Biochemist: The target is the rhodanese domain-containing protein CG4456-like isoform X1 from Daktulosphaira vitifoliae, possibly just one domain of it: MIRVITSRFDNYIFSFGSFKFLHCYSTPTNKLKKNYYHLQSARLVFPQAMSSRVMPIMDINYSKLLSLINLKTLIIDVREKEEINSSGTLPNSINIPLKEVDTALSLTDEEFEKQYNVPKPNLIETEIIFSCAAGVRSYKAATIAKGKGFTKIYNYKGGWFEWAKLISK

The starting binder is a nanobody: QVQLQESGGGLVEAGGSLRLSCLGSGLYSSLKAVGWFRQAPGKEREFVASIYRKLDLTNYADSVKGRFTISRDNAKNTVYLQMSSLKPEDTAVYYCAGMEGIKFDVWGQGTQVTVSS

Predicted complex (target, then binder):
Amino acid sequence: MIRVITSRFDNYIFSFGSFKFLHCYSTPTNKLKKNYYHLQSARLVFPQAMSSRVMPIMDINYSKLLSLINLKTLIIDVREKEEINSSGTLPNSINIPLKEVDTALSLTDEEFEKQYNVPKPNLIETEIIFSCAAGVRSYKAATIAKGKGFTKIYNYKGGWFEWAKLISK
Amino acid sequence: QVQLQESGGGLVEAGGSLRLSCLGSGLYSSLKAVGWFRQAPGKEREFVASIYRKLDLTNYADSVKGRFTISRDNAKNTVYLQMSSLKPEDTAVYYCAGMEGIKFDVWGQGTQVTVSS
């Protein structure tokens, strides 16, 4: 599923129809099966390598957040629903309250996509930004994700408070 | 002072479409974002969608993604909510709201949307 965000600014890109798929939900082609075998080989080597390393959680600032939003990087906003109902949420985000993050990231790919309408992040390839009001809950959520083997984790340290202050112009 | 006035609510059949408008007046330039919220009888008010006044960034609640589109016309100080594929569950009073600080703190009077089955 690709949401197209039309922008008056040149920097925004169309998202296209979904992967949701991975088009991949449709009947696999020979090319798809070929890629699948290659990925399986990488997975066998990859999990062992990842288990031996600490992958850092990367704190990011507002400027880096904007660049990642333009790249359609997934944002998980870990505030409670009532905070979202007061302020709204960040662009290209889904809301998973902190207390639910462990369960959500333990879902199967199919269950996650059904519940959140985006593909479940891949442990190795998918960048994830965690955000909350001021960077504390989101760091805790990032730590949970790290413990589950996610390797490309950002924490938006300034959170909604910074976003709201800086997005004025 | 900034004031917001909704229009475009009404009765529509399930599967139908409706376009809400939010006209801003007064110190409209003080708003960072304009959003739509809704409140069904007996329920708490919930976020629907928002758009920033200076940036073309939009946000949607999960329940309306793919069906609702928020847009703006800054020349007219107006924000729109195009609602499609309406369901009885979308029945609510819809409020336009403006964000001056870190949350939505300027509110319109609301417009009723009723989706019949």
């Amino acid at each position: 599923m690709i949401r197209v965000i039309t922008s008056r600014f040149d920097n925004y890109i169309f998202s296209f129809g979904s992967f949701k798929f991975l088009h991949c939900y449709s009947t696999p082609t020979n090319k798809l099966k070929k890629n699948y075998y290659h990925l399986q080989s990488a997975r066998l080597v990859f999990p062992q390598a990842m288990s031996s390393r600490v992958m850092p959680i990367m704190d990011i600032n507002y400027s880096k957040l904007l660049s990642l939003i333009n790249l359609k990087t997934l944002i998980i906003d870990v505030r409670e629903k009532e905070e979202i109902n007061s302020s709204g949420t960040l662009p290209n985000s889904i809301n998973i309250p902190l207390k639910e993050v462990d369960t959500a990231l333990s879902l199967t790919d199919e269950e996650f996509e059904k519940q959140y309408n985006v593909p479940k992040p891949n442990l190795i390839e998918t960048e994830i930004i965690f955000s909350c009001a001021a960077g504390v809950r989101s760091y805790k959520a990032a730590t949970i994700a790290k413990g589950k083997g996610f390797t490309k984790i950002y924490n938006y340290k300034g959170g909604w408070f910074e976003w709201a202050k800086l997005i004025s112009k | 002072q900034v004031q917001l006035q909704e229009s475009g609510g009404g009765l529509v059949e399930a599967g139908g479409s409706l376009r809400l408008s939010c006209l801003g007046s007064g110190l409209y330039s003080s708003l960072k974002a304009v959003g739509w919220f809704r409140q069904a009888p007996g329920k708490e008010r919930e976020f629907v969608a928002s758009i920033y006044r200076k940036l073309d960034l939009t946000n949607y609640a999960d329940s309306v993604k793919g069906r609702f589109t928020i847009s703006r016309d800054n020349a007219k100080n107006t924000v729109y909510l195009q609602m499609s594929s309406l369901k009885p569950e979308d029945t609510a009073v819809y409020y336009c709201a403006g964000m001056e600080g870190i949350k939505f703190d300027v509110w319109g009077q609301g417009t009723q949307v009723t989706v019949s089955s």

Where do they meet?

Structural biologist: All structures and binding outcomes here are computed predictions, not experimental measurements. Numbering runs sequentially along each chain, without an antibody scheme.

The nanobody's binding loops, or CDRs, gather around a target helix bearing Trp160, Trp163, Ala164 and Ile167, with target Pro91 nearby. Its framework, together with parts of CDR2 and CDR3, meets a more polar target stretch from Asn85 to Thr89. Each variant is built on and compared with the incumbent, the best design so far.

Biochemist: Is Lys54Val + Phe104Ser predicted to hold the target more firmly than the starting design does?

Structural biologist: No, far less firmly, so the start remains the incumbent. Binder Lys54 in CDR2 only grazes target Ser168, whereas Phe104 in CDR3 rests against target Ser87 and shares a backbone hydrogen bond with Ser86. The variant cannot be placed reliably. Losing the aromatic ring is a plausible cause, but the changes come together.

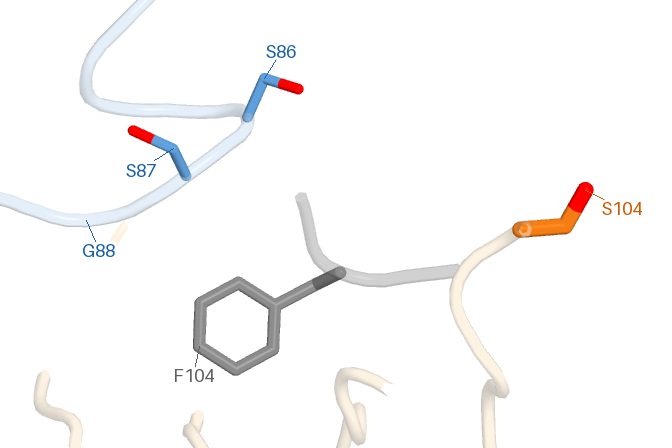
Phe104Ser is laid onto the earlier design's pose, with the old side chain gray, the new one orange, and target Ser86, Ser87 and Gly88 blue. Dashes in these pictures mark polar contacts in a single prediction; the description keeps to bonds found in a majority of the models.

Biochemist: What verdict would you give Met99Val?

Structural biologist: Strongly unfavourable; predicted binding drops sharply. Binder Met99 in CDR3 lies against target Trp160, and with valine no convincing complex emerges. A short, branched side chain may fit poorly where flexible methionine can bend along the ring.

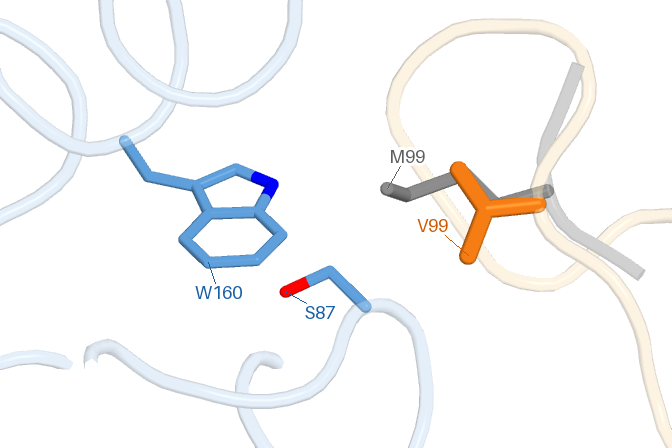
Met99Val is shown with target Ser87 and Trp160.

Biochemist: Where does Tyr28Phe + Tyr52Phe land relative to the incumbent?

Structural biologist: Above it in predicted binding, and both changes carry forward. Binder position 28 in CDR1 has no steady contact either way. In CDR2, Tyr52 hydrogen-bonds to target Trp163 and leans on it and Ile167. Phe52 gives up that bond but extends its packing to target Pro91 and Trp160, so this nonpolar patch may prefer a ring without a hydroxyl.

Neighbouring contacts shift too: binder Arg53, Lys54 and Thr58 engage target Lys169, Ile167 and Asn92, respectively, while binder Leu55 leaves Ile167. Position 52 looks the likelier contributor, though neither change is isolated.

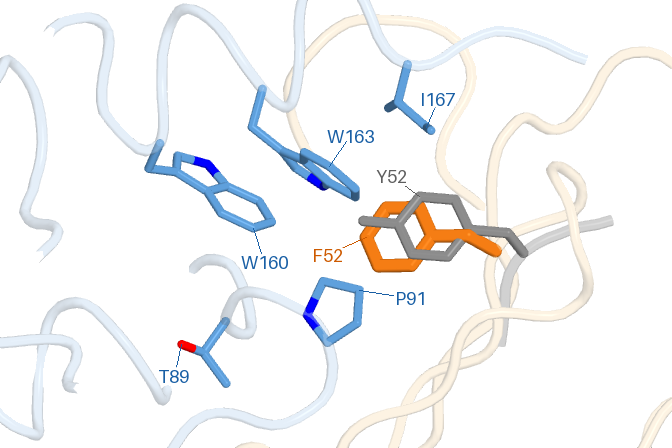
Tyr52Phe is shown with the old binder laid onto the new pose, beside target Pro91, Trp160, Trp163 and Ile167.

Biochemist: Summarise the binding consequence of Glu100Gln + Ile102Val.

Structural biologist: Essentially unaltered predicted binding, so the incumbent stays. Binder position 100 in CDR3 makes no lasting contact, charged or neutral. At 102, valine touches target Ala164 and Lys165 just as isoleucine does.

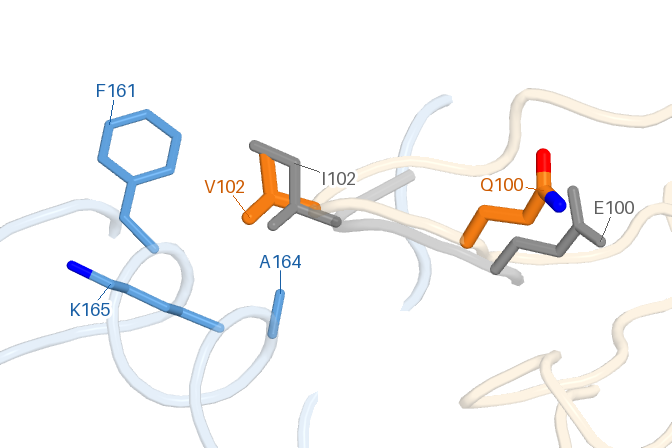
Glu100Gln + Ile102Val is shown with target Phe161, Ala164 and Lys165.

Biochemist: I'm curious whether Ile102Val alone leaves the target bound more firmly.

Structural biologist: No, about as firmly in the model, and it is not kept. Here valine retains target Ala164 but loses Lys165. Isoleucine's extra carbon apparently contributes little.

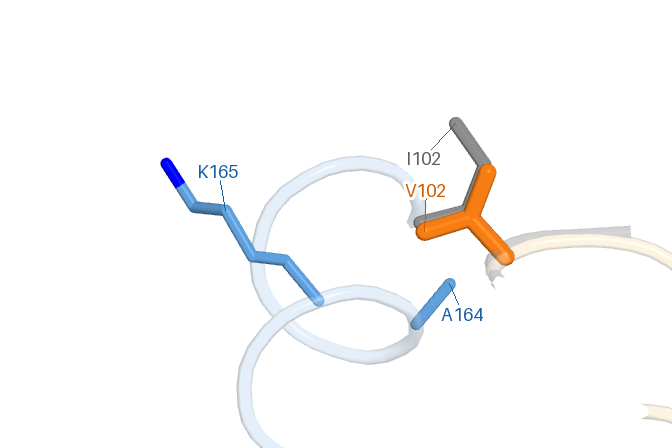
Ile102Val appears beside target Ala164 and Lys165.

Biochemist: What is your verdict on Ser50Tyr?

Structural biologist: Unfavourable; computed binding falls a long way. Binder Ser50 in CDR2 just brushes target Thr89, and the tyrosine variant has no dependable placement. I infer that there is too little room for a ring: a light contact need not mean an empty pocket.

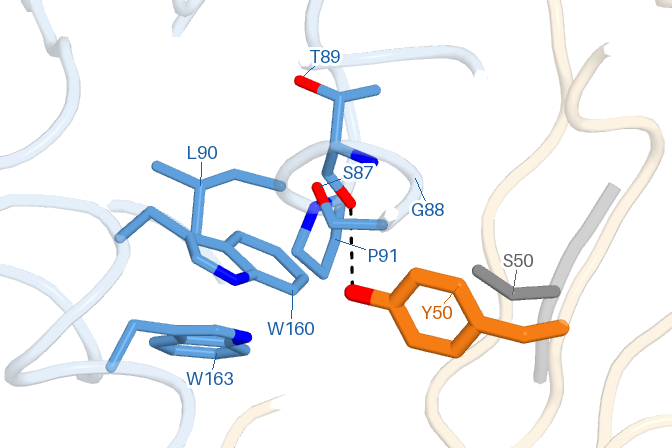
Ser50Tyr is shown with the target's Ser87 to Pro91 stretch, Trp160 and Trp163.

Biochemist: Where does Lys54Arg + Leu55Ile stand against the incumbent?

Structural biologist: Far below it in the predictions. In the incumbent's CDR2, Lys54 lies against target Ile167 and Leu55 skims target Asn70. The variant yields no trustworthy arrangement. Both changes are chemically conservative, and the contacts do not explain so large a loss.

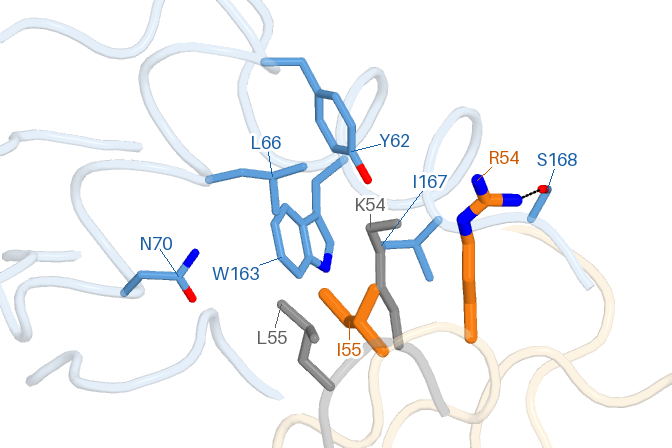
Lys54Arg + Leu55Ile is shown with target residues including Asn70, Trp163, Ile167 and Ser168.

Biochemist: How would you sum up Leu57Phe + Met99Phe?

Structural biologist: Greatly reduced predicted binding. Binder Leu57 in CDR2 nestles against target Ile69, Pro91 and Trp163, while binder Met99 meets target Trp160. With both replaced, the binding geometry is uncertain. The rigid rings may crowd the interface, but this pair cannot tell us whether either would do so alone.

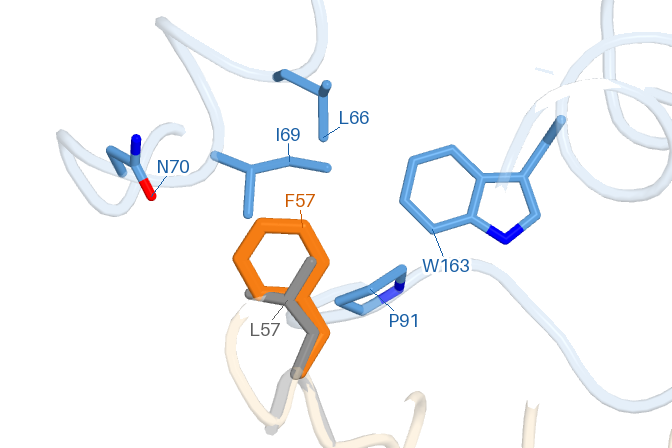
Leu57Phe is laid onto the earlier design's pose, near target Leu66, Ile69, Asn70, Pro91 and Trp163.

Biochemist: Is Ser50Leu expected to grip the target more firmly?

Structural biologist: No, less firmly, though the predicted loss is smaller than with tyrosine. Where serine grazes target Thr89, leucine presses against Gly88, and binder Asn59 loses its hydrogen bond to the backbone of target Asn92. Both replacements suggest that bulk at position 50 disturbs the fit against this loop.

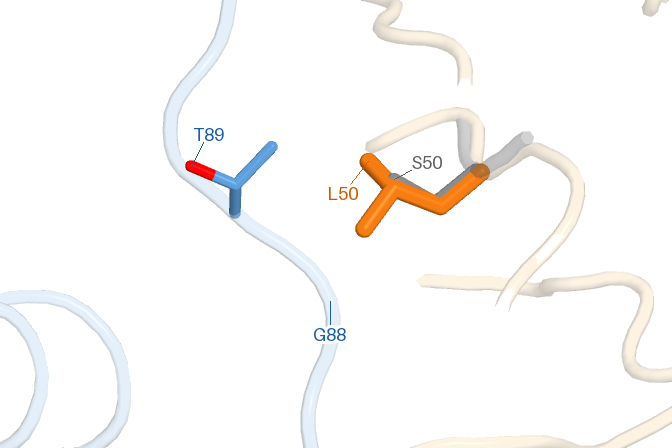
Ser50Leu appears beside target Gly88 and Thr89.

Biochemist: What verdict does Asn59Ser get?

Structural biologist: Strongly favourable; predicted binding rises greatly, and this becomes the incumbent. Binder Asn59 in CDR2 lies along target Thr89 to Pro91, hydrogen-bonding to Leu90, Asn92 and Ser93. Serine instead sits against target Thr89 and bonds to its backbone.

Elsewhere, binder Lys32 and Asp62 gain hydrogen bonds to the backbone of target Lys165 and Asn95, respectively. Binder Thr58 loses its bond to target Asn92, and binder Met99 leaves target Trp160. A smaller polar residue may let the whole interface settle better, even while making fewer contacts itself.

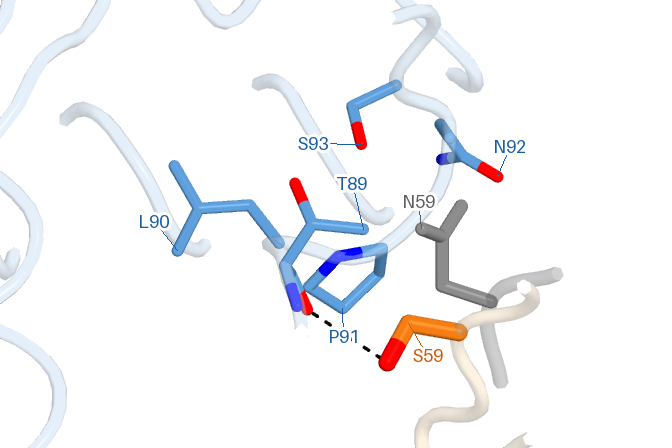
Asn59Ser is shown along target Thr89 to Ser93.

Biochemist: Where does Lys54His + Leu57Met land?

Structural biologist: On par with the incumbent in the model, so neither change is kept. Binder His54 preserves lysine's contact with target Ile167 and adds a hydrogen bond to Ser168. Binder Met57 keeps target Pro91 and Trp163 and also reaches Leu66. The added contacts bring no evident benefit.

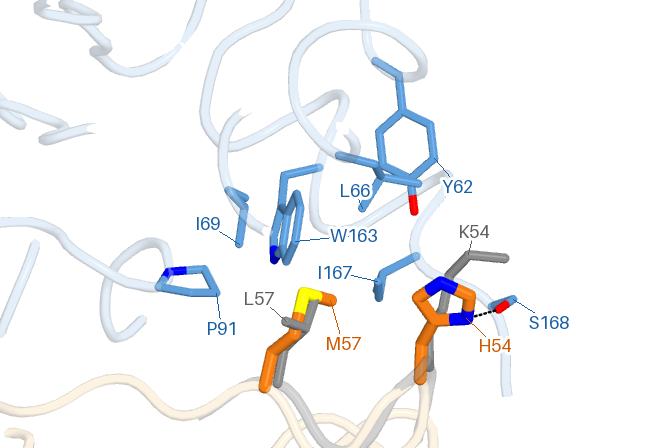
Lys54His + Leu57Met is shown with target residues including Leu66, Pro91, Trp163, Ile167 and Ser168.

Biochemist: Summarise what Leu57Phe does by itself.

Structural biologist: Predicted binding is about unchanged, and leucine stays. The ring keeps target Pro91 and Trp163 and adds Ile69 and Asn70, while binder Met99 regains target Trp160. This tolerance points to Met99Phe, or the combination, as the trouble in Leu57Phe + Met99Phe, although that variant also differs at position 59.

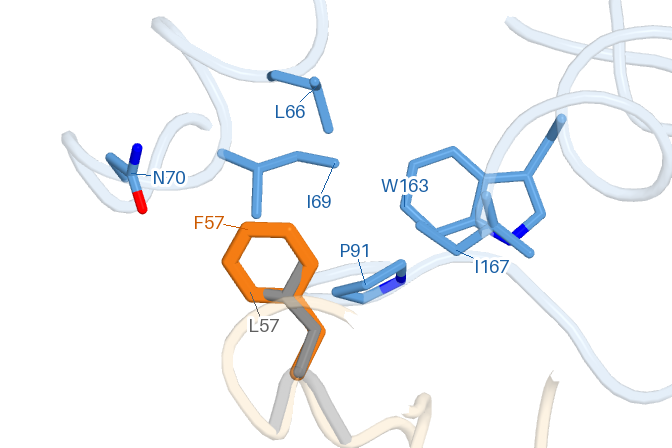
Leu57Phe appears among target Leu66, Ile69, Asn70, Pro91, Trp163 and Ile167.

Biochemist: Does Ile102Phe + Asp105Ser leave the target bound more firmly than the incumbent does?

Structural biologist: Yes, more firmly by prediction, and both changes carry forward. Binder Phe102 keeps isoleucine's contacts with target Ala164 and Lys165, adds Phe161, and hydrogen-bonds through its backbone to Trp160. Position 105, also in CDR3, has no persistent contact before or after.

Binder Arg53 and Lys54 gain bonds to the backbone of the target's tail, while binder Lys32 loses its bond to target Lys165. Packing against target Asn85 passes from framework Glu46 and Phe47 to Phe37. Aromatic contact with target Phe161 is an attractive explanation, but removing the charge at binder position 105 may also matter.

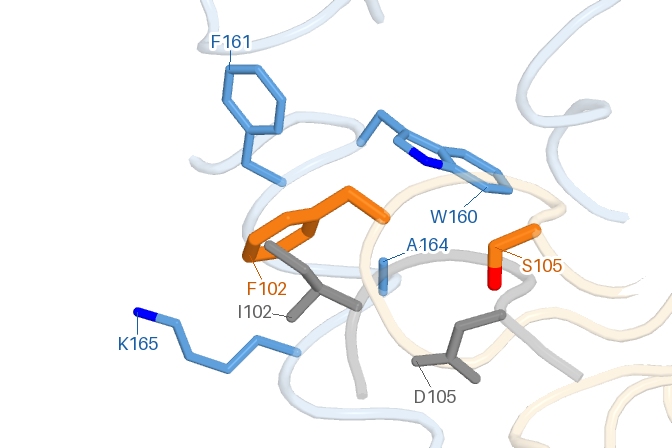
Ile102Phe + Asp105Ser is shown with target Trp160, Phe161, Ala164 and Lys165.

Biochemist: How would you judge Lys32Gly + Leu57Gly?

Structural biologist: Very unfavourably; modelled binding falls steeply. Binder Lys32 in CDR1 bonds to the backbone of target Ala164 and rests on Ser168, while binder Leu57 covers target Pro91 and Trp163. The glycines barely reach the target. Lost packing and looser loops could both contribute, and the blame cannot be divided between the positions.

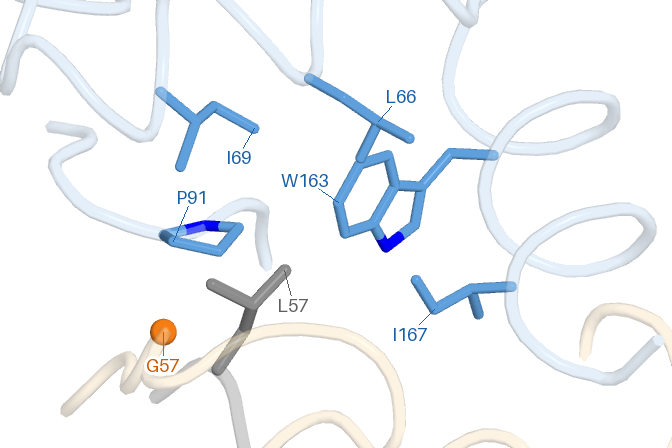
Leu57Gly is shown with target Leu66, Ile69, Pro91, Trp163 and Ile167.

Biochemist: Where does Ser59Phe come out relative to the incumbent?

Structural biologist: Far below it in computed binding. The incumbent's Ser59 hydrogen-bonds to the backbone of target Thr89 and Leu90, and the variant finds no credible seat. Phenylalanine's side chain cannot make those bonds and is probably too large, which fits serine's predicted advantage over asparagine.

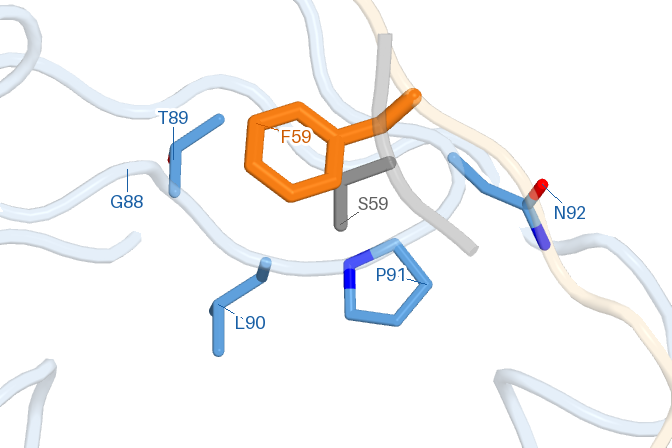
Ser59Phe appears along target Gly88 to Asn92.

Biochemist: What is the binding consequence of Phe104Asn?

Structural biologist: Greatly reduced predicted binding. Binder Asn104 keeps the backbone-to-backbone bond with target Ser86 and adds a side-chain bond there, but the packing against Ser87 disappears. Other contacts rearrange, with binder Ser59 losing its bond to target Leu90, and binder Asp62 its bonds to target Asn95 and Asn117. The ring may help seat the nanobody, a reading consistent with Lys54Val + Phe104Ser.

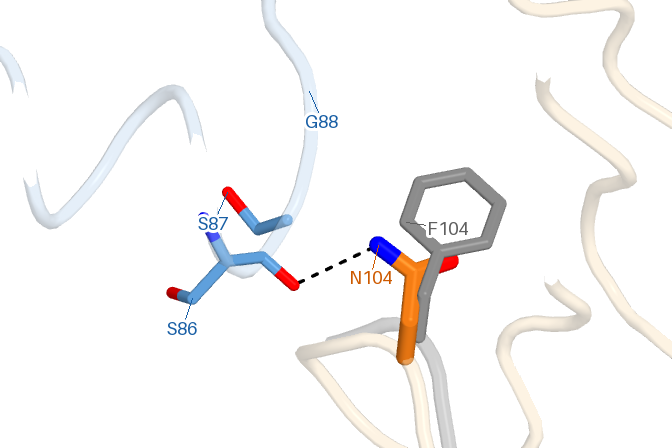
Phe104Asn is shown with target Ser86, Ser87 and Gly88.

Biochemist: Which design is best overall?

Structural biologist: The one carrying Tyr28Phe + Tyr52Phe + Asn59Ser + Ile102Phe + Asp105Ser. It is predicted to bind far better than the start, with a confidently modelled interface. Its sequence is: QVQLQESGGGLVEAGGSLRLSCLGSGLFSSLKAVGWFRQAPGKEREFVASIFRKLDLTSYADSVKGRFTISRDNAKNTVYLQMSSLKPEDTAVYYCAGMEGFKFSVWGQGTQVTVSS

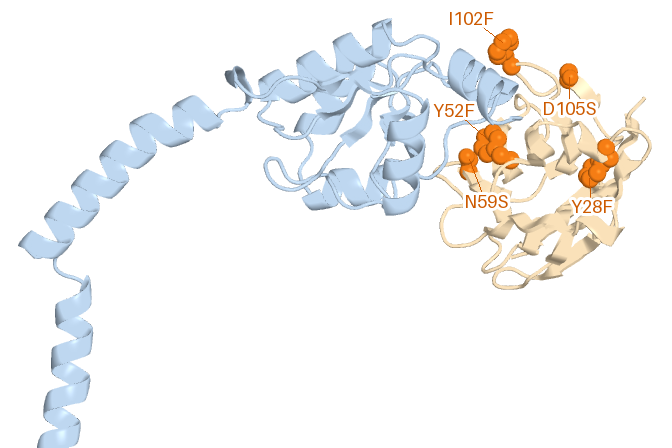
The whole final complex is shown with the target pale blue, the binder pale orange, and side chains that differ from the start as orange spheres.

Biochemist: So what does this target want from a binder?

Structural biologist: The predictions favour nonpolar packing around the target's Trp160 to Ile167 helix and Pro91. Binder Phe52 and Phe102 supply aromatic surfaces there, though each arrives with a partner change. Position 57 accepts leucine, methionine or phenylalanine, and methionine fares best of the residues tried at 99.

Against the target's Gly88 to Leu90 loop, they favour small polar side chains: serine at binder positions 50 and 59, with Asn59Ser the clearest gain from a single change. They also favour keeping binder Phe104 against target Ser87. Framework Phe37, Phe47, Asp62 and Lys65 make further contacts, but their preferences are untested.

The predictions argue against bulk at binder positions 50 or 59, valine at 99, a small polar residue at 104, stripping 32 and 57 to glycine together, and even the conservative Lys54Arg + Leu55Ile pair. They favour side chains that fit the available space over ones that merely add contacts.